# A nanobody interface with an HPt domain-containing protein

The target was an HPt (histidine phosphotransfer) domain-containing protein from an unclassified member of the Bacillota, possibly represented here by a single domain.

Target sequence: MEENISLFIKDMGIDSLEDIVGLYQDFMDECNQLVLEIEKSFEENSFDMVFTEKLLHNLKGVSANLYVNEVFEKATILDDLLKTQDKNSYVYKEMFHLWQQVLAAYTVAKVGIINYFLQRGYNLTS

The site was mostly helical. On the target, Asn32 to Glu43 offered aliphatic and acidic side chains, while Phe96 to Gln119 presented hydrophobic patches, glutamines and Lys110. The binder was a 126-residue nanobody, numbered sequentially rather than by an antibody scheme.

Starting sequence: QVQLVESGGGLVQAGGSLRLSCAVSGRFIRILAMGWFRQAPGKEREFVATITGRGGSTLYADSVKGRFTISRDTAKNMVFLQMNSLKIEDTALYYCAVEAIILDDDGSYSSFYAYWGQGTQVTVSS

Backbone model:
């Protein structure tokens, strides 16, 4: 994560680390909610594939915007799978497996974000 | 709300093996993910391995892939790290981390947090 955040700061040309901290706090707050909703979607007796794809698409987009590359890459794989499935013929176990890979990547990214800013005097809440 | 206790660290010769354990206790609804991180003196804390609570999906840092194995006992809320072919570069304080969903005061799921243990020292000698 350090290289990714450093590149984001460079590309955005933002001088205030305090403003950057706020962007990553907002990212984690939004993604935490998306993760809870996606987890709930995979717990339902009736899997809502259209709704789940909408959530994954959002997670993919916000990850790309903040250079959270590992989440973006894994979310893209699952989002692409969700887009190509129809209601009559889909592979639930593969979707669930890919979701668990996204969740693992997000867990790692979140700790990396928190550590990056903690080392620079800013506390984030996960 | 959540407590983590690491154990299993120690002094080992290069090429040797160690098994780390982490016990997770306290009040939580569900564990989303569990993992290991490490910090060598004068370096940033780095990701080692993670495993998801429901799916058992694993992710490894490239530096430990093929040498380290993360596993879990979901019934006992424990996570393990089997470390083989240890190198001097693996010398660090190893932290267990957990993401858990907690119950809100109003009885709803509102958030999840990363929790950290105190760490267990692994020292690899030549």

All structures and outcomes were computed predictions, not laboratory measurements. Each candidate was made by mutating the running best, initially the starting nanobody.

## The binding loops and the helical face

In the Leu32Val/Glu99Leu candidate, predicted binding was far weaker than in the running best. Binder Leu32 (CDR1) had rested against target Glu39, while Glu99 (CDR3) had hydrogen-bonded to target Thr107 and formed a salt bridge with Lys110. Leucine could form neither bond, a possible cause, but no reliable pose emerged.

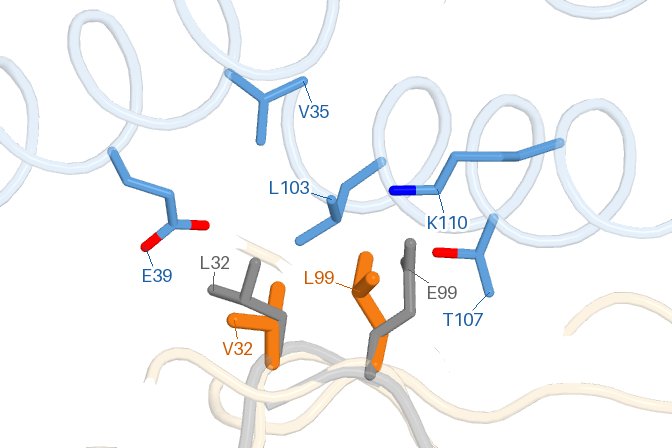
Leu32Val and Glu99Leu overlaid on the earlier pose near target Glu39, Thr107 and Lys110, with old side chains gray, new ones orange and target residues blue. Only one of the repeated predictions is pictured each time, with dashes for its possible hydrogen bonds; the text counts only contacts that most of the models share.

The Gly55Thr/Leu59Trp/Tyr113Ser candidate seemed, in the model, to bind far less strongly, and its pose was uncertain. In CDR2, the Gly55 backbone had hydrogen-bonded to target Gln100 and Leu59 had covered target Ala104, while CDR3 Tyr113 had met target Ser126. Added bulk may have crowded CDR2.

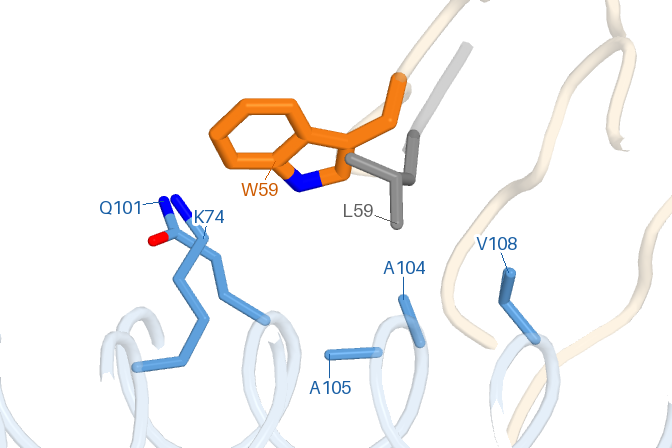
Leu59Trp near target Gln101, Ala104 and Val108.

Ser57Val with Phe112Leu made a far superior predicted binder, which became the running best. In CDR2, Val57 extended the serine's contact with target Gln100 to Gln101. In CDR3, Leu112 kept target Asn32, Val35 and Leu36 but gave up Tyr106. Aliphatic side chains may have fitted both surfaces better, even though the Gly55 and Glu99 hydrogen bonds were lost.

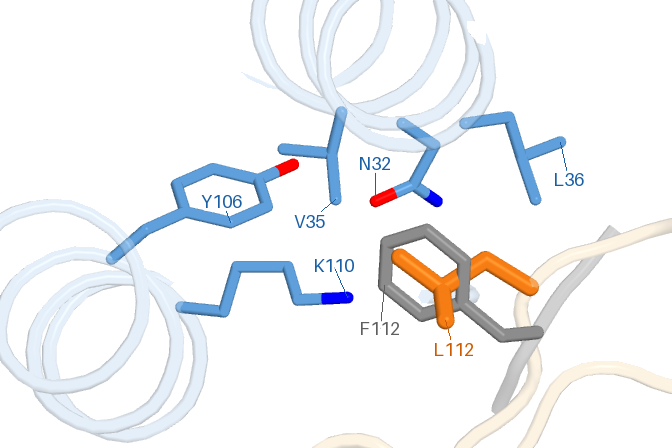
Phe112Leu among target Asn32, Val35, Leu36 and Tyr106.

The effect of Tyr109Pro, Ser111Glu and Tyr113Glu in CDR3 was improved predicted engagement, and all were carried forward. Pro109 brushed target Leu36 and Lys40, where tyrosine had made no stable contact. Position 111 still grazed target Leu36, and 113 left Ser126. Elsewhere, binder Arg54 regained a salt bridge to target Glu43, while Leu59 loosened from Ala104. Proline may have stiffened the loop, but these faint contacts explained little.

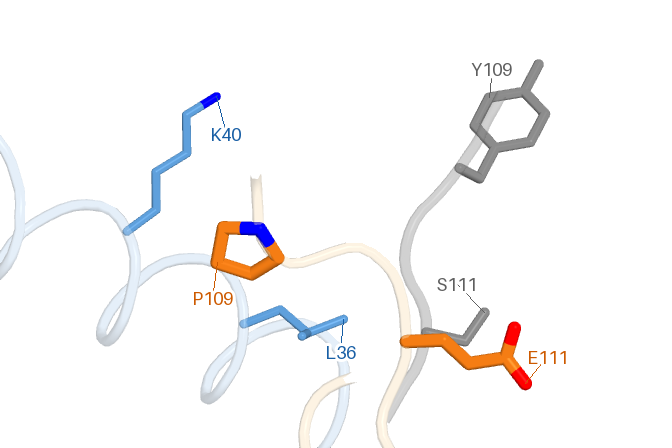
Ser111Glu and Tyr109Pro near target Leu36 and Lys40.

## The acidic patch and its surroundings

With Leu32Phe and Arg54Asn, the running best was expected to remain by far the better binder. Binder Leu32 had lain against target Glu39 and Leu103, and Arg54 (CDR2) had bridged target Glu39 and Glu43 while resting on Phe96. No dependable pose was found, perhaps because asparagine lacked the charge and reach, or because phenylalanine was too large.

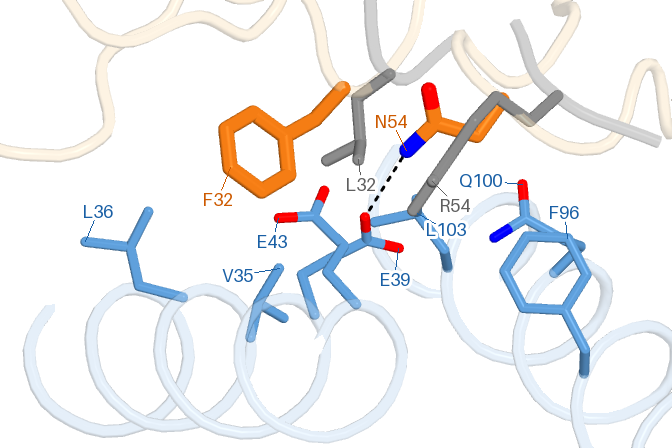
Arg54Asn and Leu32Phe near target Glu39, Glu43, Phe96 and Leu103.

In the Arg54Tyr/Leu59Phe/Ser110Arg candidate, modelled binding was much weaker. Tyr54 hydrogen-bonded to target Glu39 and touched Phe96, Gln100 and Leu103, but the salt bridges disappeared, as did the hold of binder Thr52 on target Gln100. Phe59 settled against target Val108, and Arg110, like the serine, only skimmed Leu36. Broader packing apparently did not compensate for the lost polar contacts.

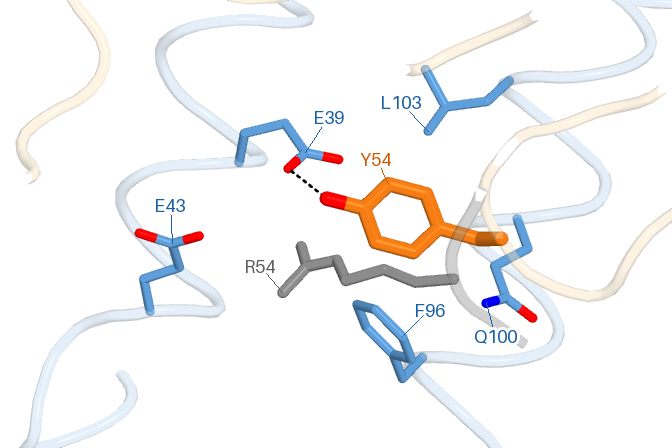
Arg54Tyr among target Glu39, Glu43, Phe96 and Gln100.

The Arg30Lys/Ser110Glu/Glu111Ser candidate appeared, by computation, to bind about as strongly as the running best, and was not adopted. Lys30 in CDR1 preserved arginine's salt bridges to target Glu39 and Glu43, suggesting that either cation served. Position 110 lost its faint contact with target Leu36, and 111 kept its own.

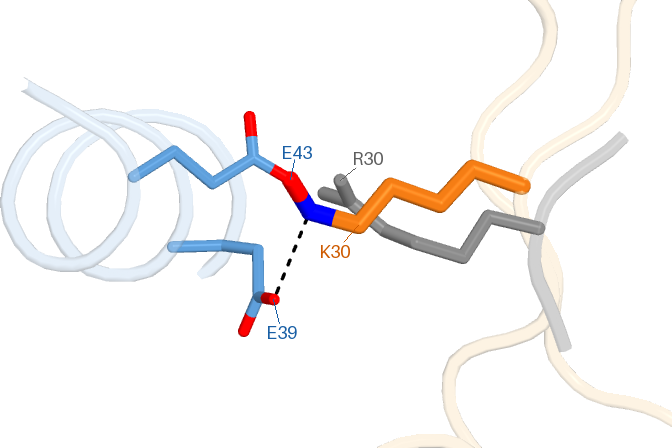
Arg30Lys facing target Glu39 and Glu43.

Arg54Leu, Glu99Ser and Leu112Ile made a far inferior predicted binder. Leu54 retained only target Phe96, and Ser99 scarcely reached target Lys110. Ile112 kept the same partners as leucine, so the loss of salt bridges on both loops was the likelier cause.

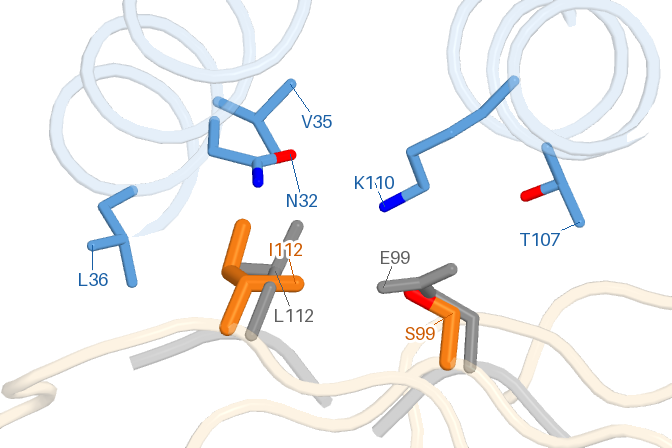
Leu112Ile and Glu99Ser near target Val35, Leu36, Thr107 and Lys110.

Under Pro109Asn and Leu112Lys, predicted engagement was reduced. Asn109 lost proline's light contacts. Lys112 gained a hydrogen bond to target Asn32 but left Leu36 and approached the like charge of target Lys110, which probably made it a poor match for this patch. Binder Arg54 also exchanged its salt bridge with target Glu43 for hydrogen bonds to the target backbone.

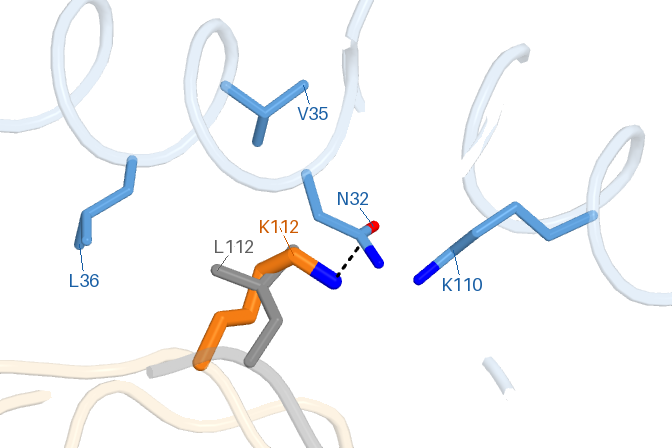
Leu112Lys near target Asn32, Leu36 and Lys110.

## CDR2, neighbouring loops and the Gln100 helix

With Thr50Tyr, Thr52Tyr and Arg54Ala in CDR2, the running best stayed far ahead in predicted binding. The pose shifted: position 50 moved from target Ala104 to Val111, position 52 traded its Gln100 hydrogen bond for packing against Ala104 and Val108, and Ala54 made no lasting contact. The rings may have displaced a loop no longer tethered by arginine.

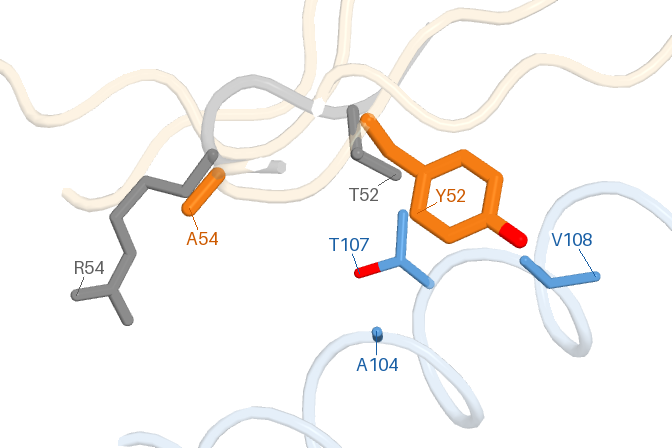
Thr52Tyr and Arg54Ala near target Ala104, Thr107 and Val108, with the old binder overlaid on the new pose.

In the Thr52Glu/Glu99Tyr candidate, computed binding was much weaker, and no credible pose was obtained. The mutations removed the small hydroxyl side chain that had bonded to target Gln100 and the carboxylate paired with target Lys110. Either loss could have been responsible.

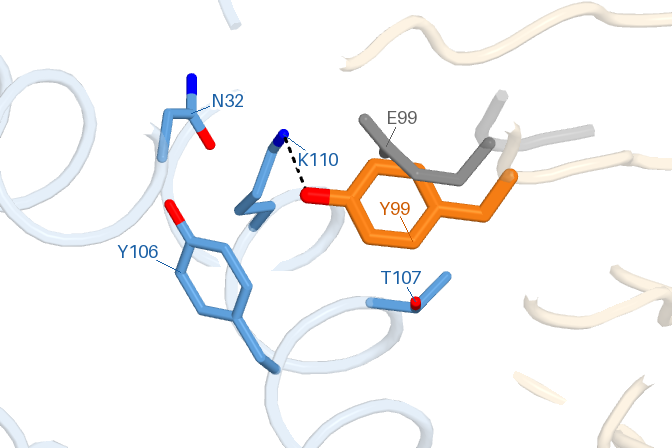
Glu99Tyr near target Tyr106, Thr107 and Lys110.

The Arg30Ser/Leu32Phe candidate seemed to bind far less strongly in the prediction, which left its placement unresolved. Serine could not supply CDR1's salt bridges to target Glu39 and Glu43, and phenylalanine may have overfilled leucine's space beside target Leu103.

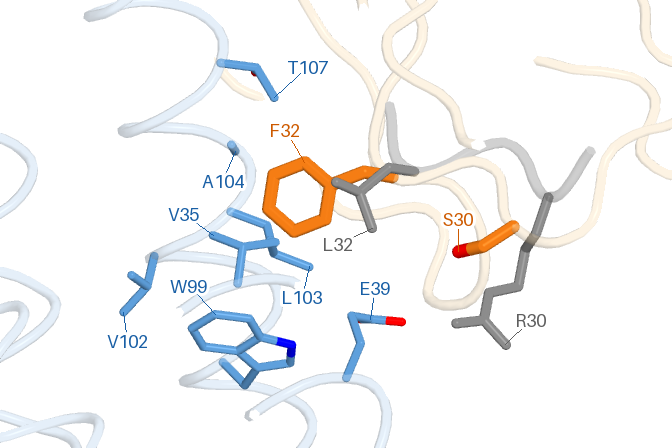
Leu32Phe and Arg30Ser overlaid on the earlier pose near target Val35, Glu39 and Leu103.

Thr50Asp, Arg54Ser and Leu59Ile yielded a much poorer predicted binder with no trustworthy pose. Arginine's salt bridges were again removed, and aspartate put a charge where threonine had covered nonpolar target Ala104. Both were plausible penalties, whereas Leu59 had been only loosely engaged.

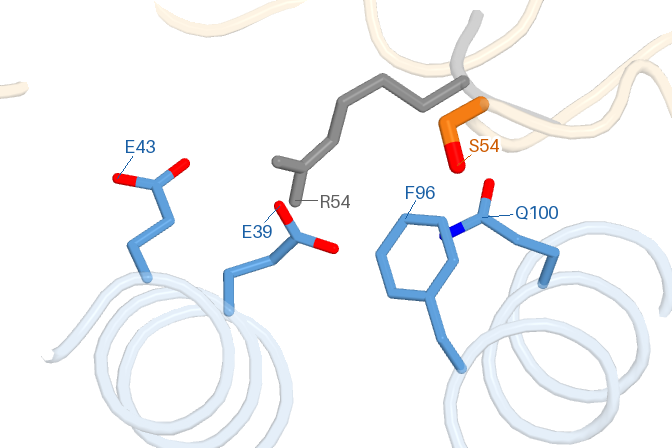
Arg54Ser overlaid on the earlier pose near target Glu39, Glu43 and Phe96.

Leu32Asp, Val57Gln and Glu99Gln sharply reduced predicted engagement. Asp32 kept leucine's partners but placed a negative charge beside target Glu39. Gln57 gained a hydrogen bond to target His97 while losing Gln101, and Gln99 replaced the salt bridge to target Lys110 with a hydrogen bond. Poorer charge complementarity probably outweighed the new bonds.

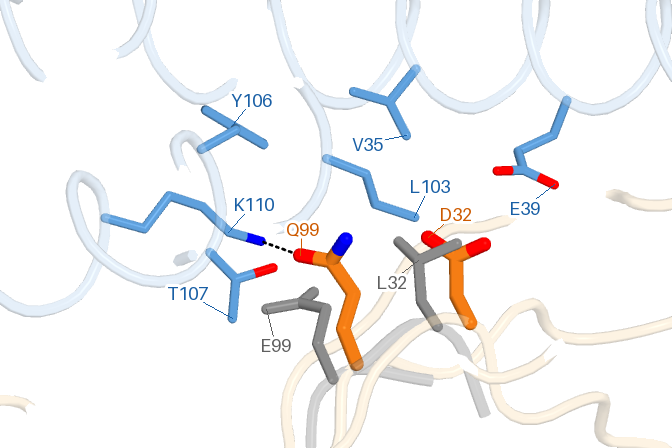
Glu99Gln and Leu32Asp near target Glu39, Leu103 and Lys110.

Given Thr52Met, Val57Ser and Ile101His, the running best was expected to bind far better than the candidate, for which no pose was settled. Methionine lacked the hydroxyl that had served target Gln100, serine reversed an adopted mutation, and histidine replaced an aliphatic CDR3 contact with target Leu36 and Glu39. Their contributions could not be separated.

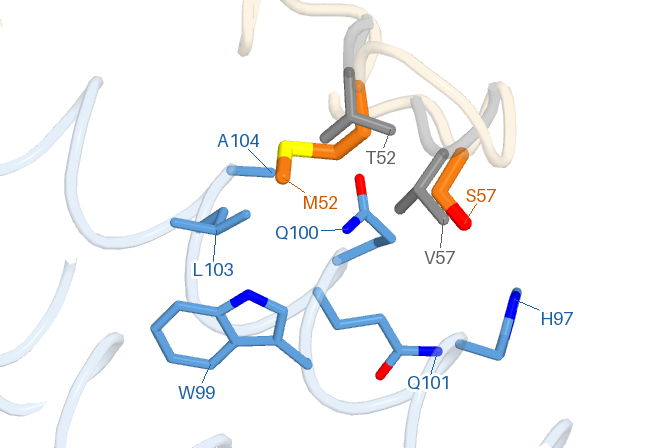
Val57Ser and Thr52Met overlaid on the earlier pose near target Gln100, Gln101 and Ala104.

In the Thr52Tyr/Glu111Leu candidate, predicted binding was far weaker and the pose indeterminate. Binder Glu111 had only grazed target Leu36, and serine had been tolerated there. Suspicion therefore fell on tyrosine, probably too large for threonine's place against target Gln100 and Ala104.

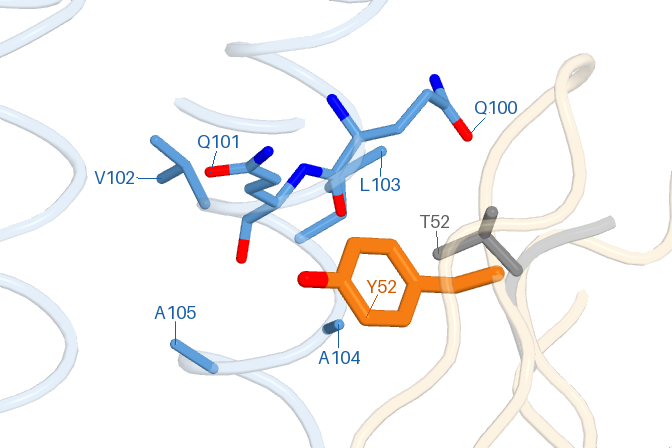
Thr52Tyr overlaid on the earlier pose near target Gln100, Leu103 and Ala104.

## CDR3 and the edges of the site

The Leu59Val/Ile101Leu/Ala114Tyr candidate appeared, in the model, to bind much less strongly. Val59 tightened against target Val108, Leu101 kept target Leu36 and Glu39, and Tyr114 brushed target Thr107 and Val111 as well as alanine's neighbour, Ser126. These modest changes did not account for so large a decline.

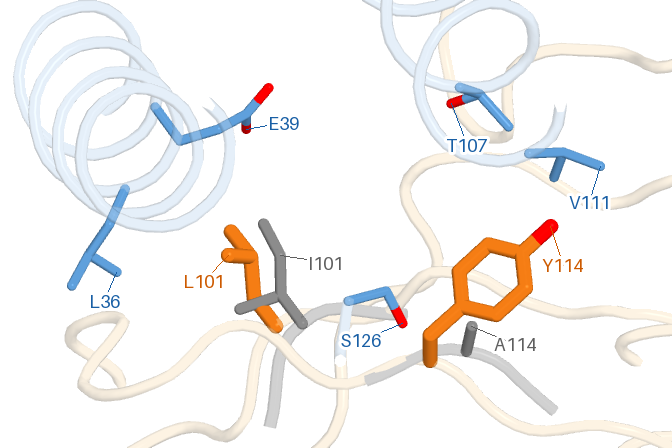
Ile101Leu and Ala114Tyr near target Leu36, Glu39, Val111 and Ser126.

Gly53Trp, Ser110Thr and Ala114Ser made a superior predicted binder and were adopted. Ser114 turned alanine's slight contact with target Ser126 into a hydrogen bond, and the binder's Gly55 backbone recovered its bond to target Gln100. Trp53 in CDR2 newly skimmed target Gln100, and Thr110 lightly touched target Gln33 as well as Leu36. The hydrogen bonds offered a plausible explanation, although no mutation was tested alone.

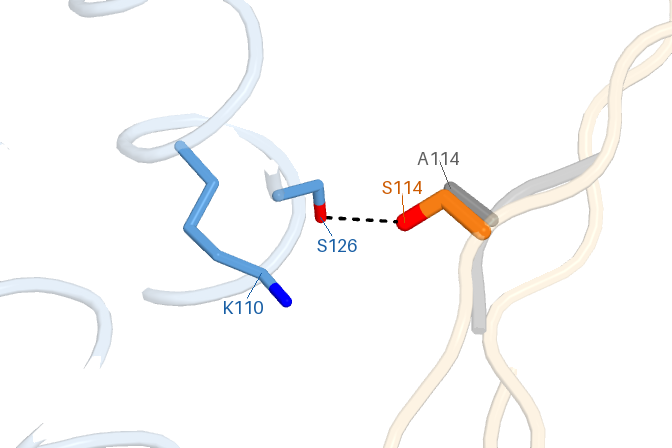
Ala114Ser near target Ser126 and Lys110.

## The interface as a whole

That candidate was the best overall, with a confidently modelled interface and far better predicted binding than the start. It carried Gly53Trp, Ser57Val, Tyr109Pro, Ser110Thr, Ser111Glu, Phe112Leu, Tyr113Glu and Ala114Ser.

Final sequence: QVQLVESGGGLVQAGGSLRLSCAVSGRFIRILAMGWFRQAPGKEREFVATITWRGGVTLYADSVKGRFTISRDTAKNMVFLQMNSLKIEDTALYYCAVEAIILDDDGSPTELESYWGQGTQVTVSS

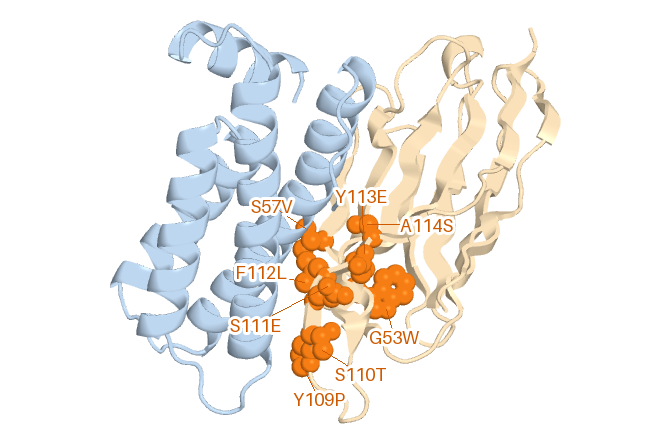
The final complex, with the target pale blue, the binder pale orange and side chains differing from the start as orange spheres.

Because mutations always came in groups, preferences at single positions remained inferences. The predictions favored complementary charges: arginine at binder position 54 and arginine or lysine at 30 facing target Glu39 and Glu43, and glutamate at 99 facing target Lys110. Along the target's Gln100 to Ala104 surface, they favored threonines at binder positions 50 and 52, glycine at 55 and valine at 57.

Medium aliphatic side chains suited binder positions 32 (leucine, against target Leu103), 101 (isoleucine, against Leu36) and 112 (leucine, against Val35 and Leu36). Binder Pro109 and Ser114 accompanied gains at the edges, while the unmutated framework residues Phe37, Phe47 and Trp116 covered target Val108 and Val111. The predictions argued against removing the salt bridges, enlarging binder positions 50 or 52, and placing like charges beside target Glu39 or Lys110.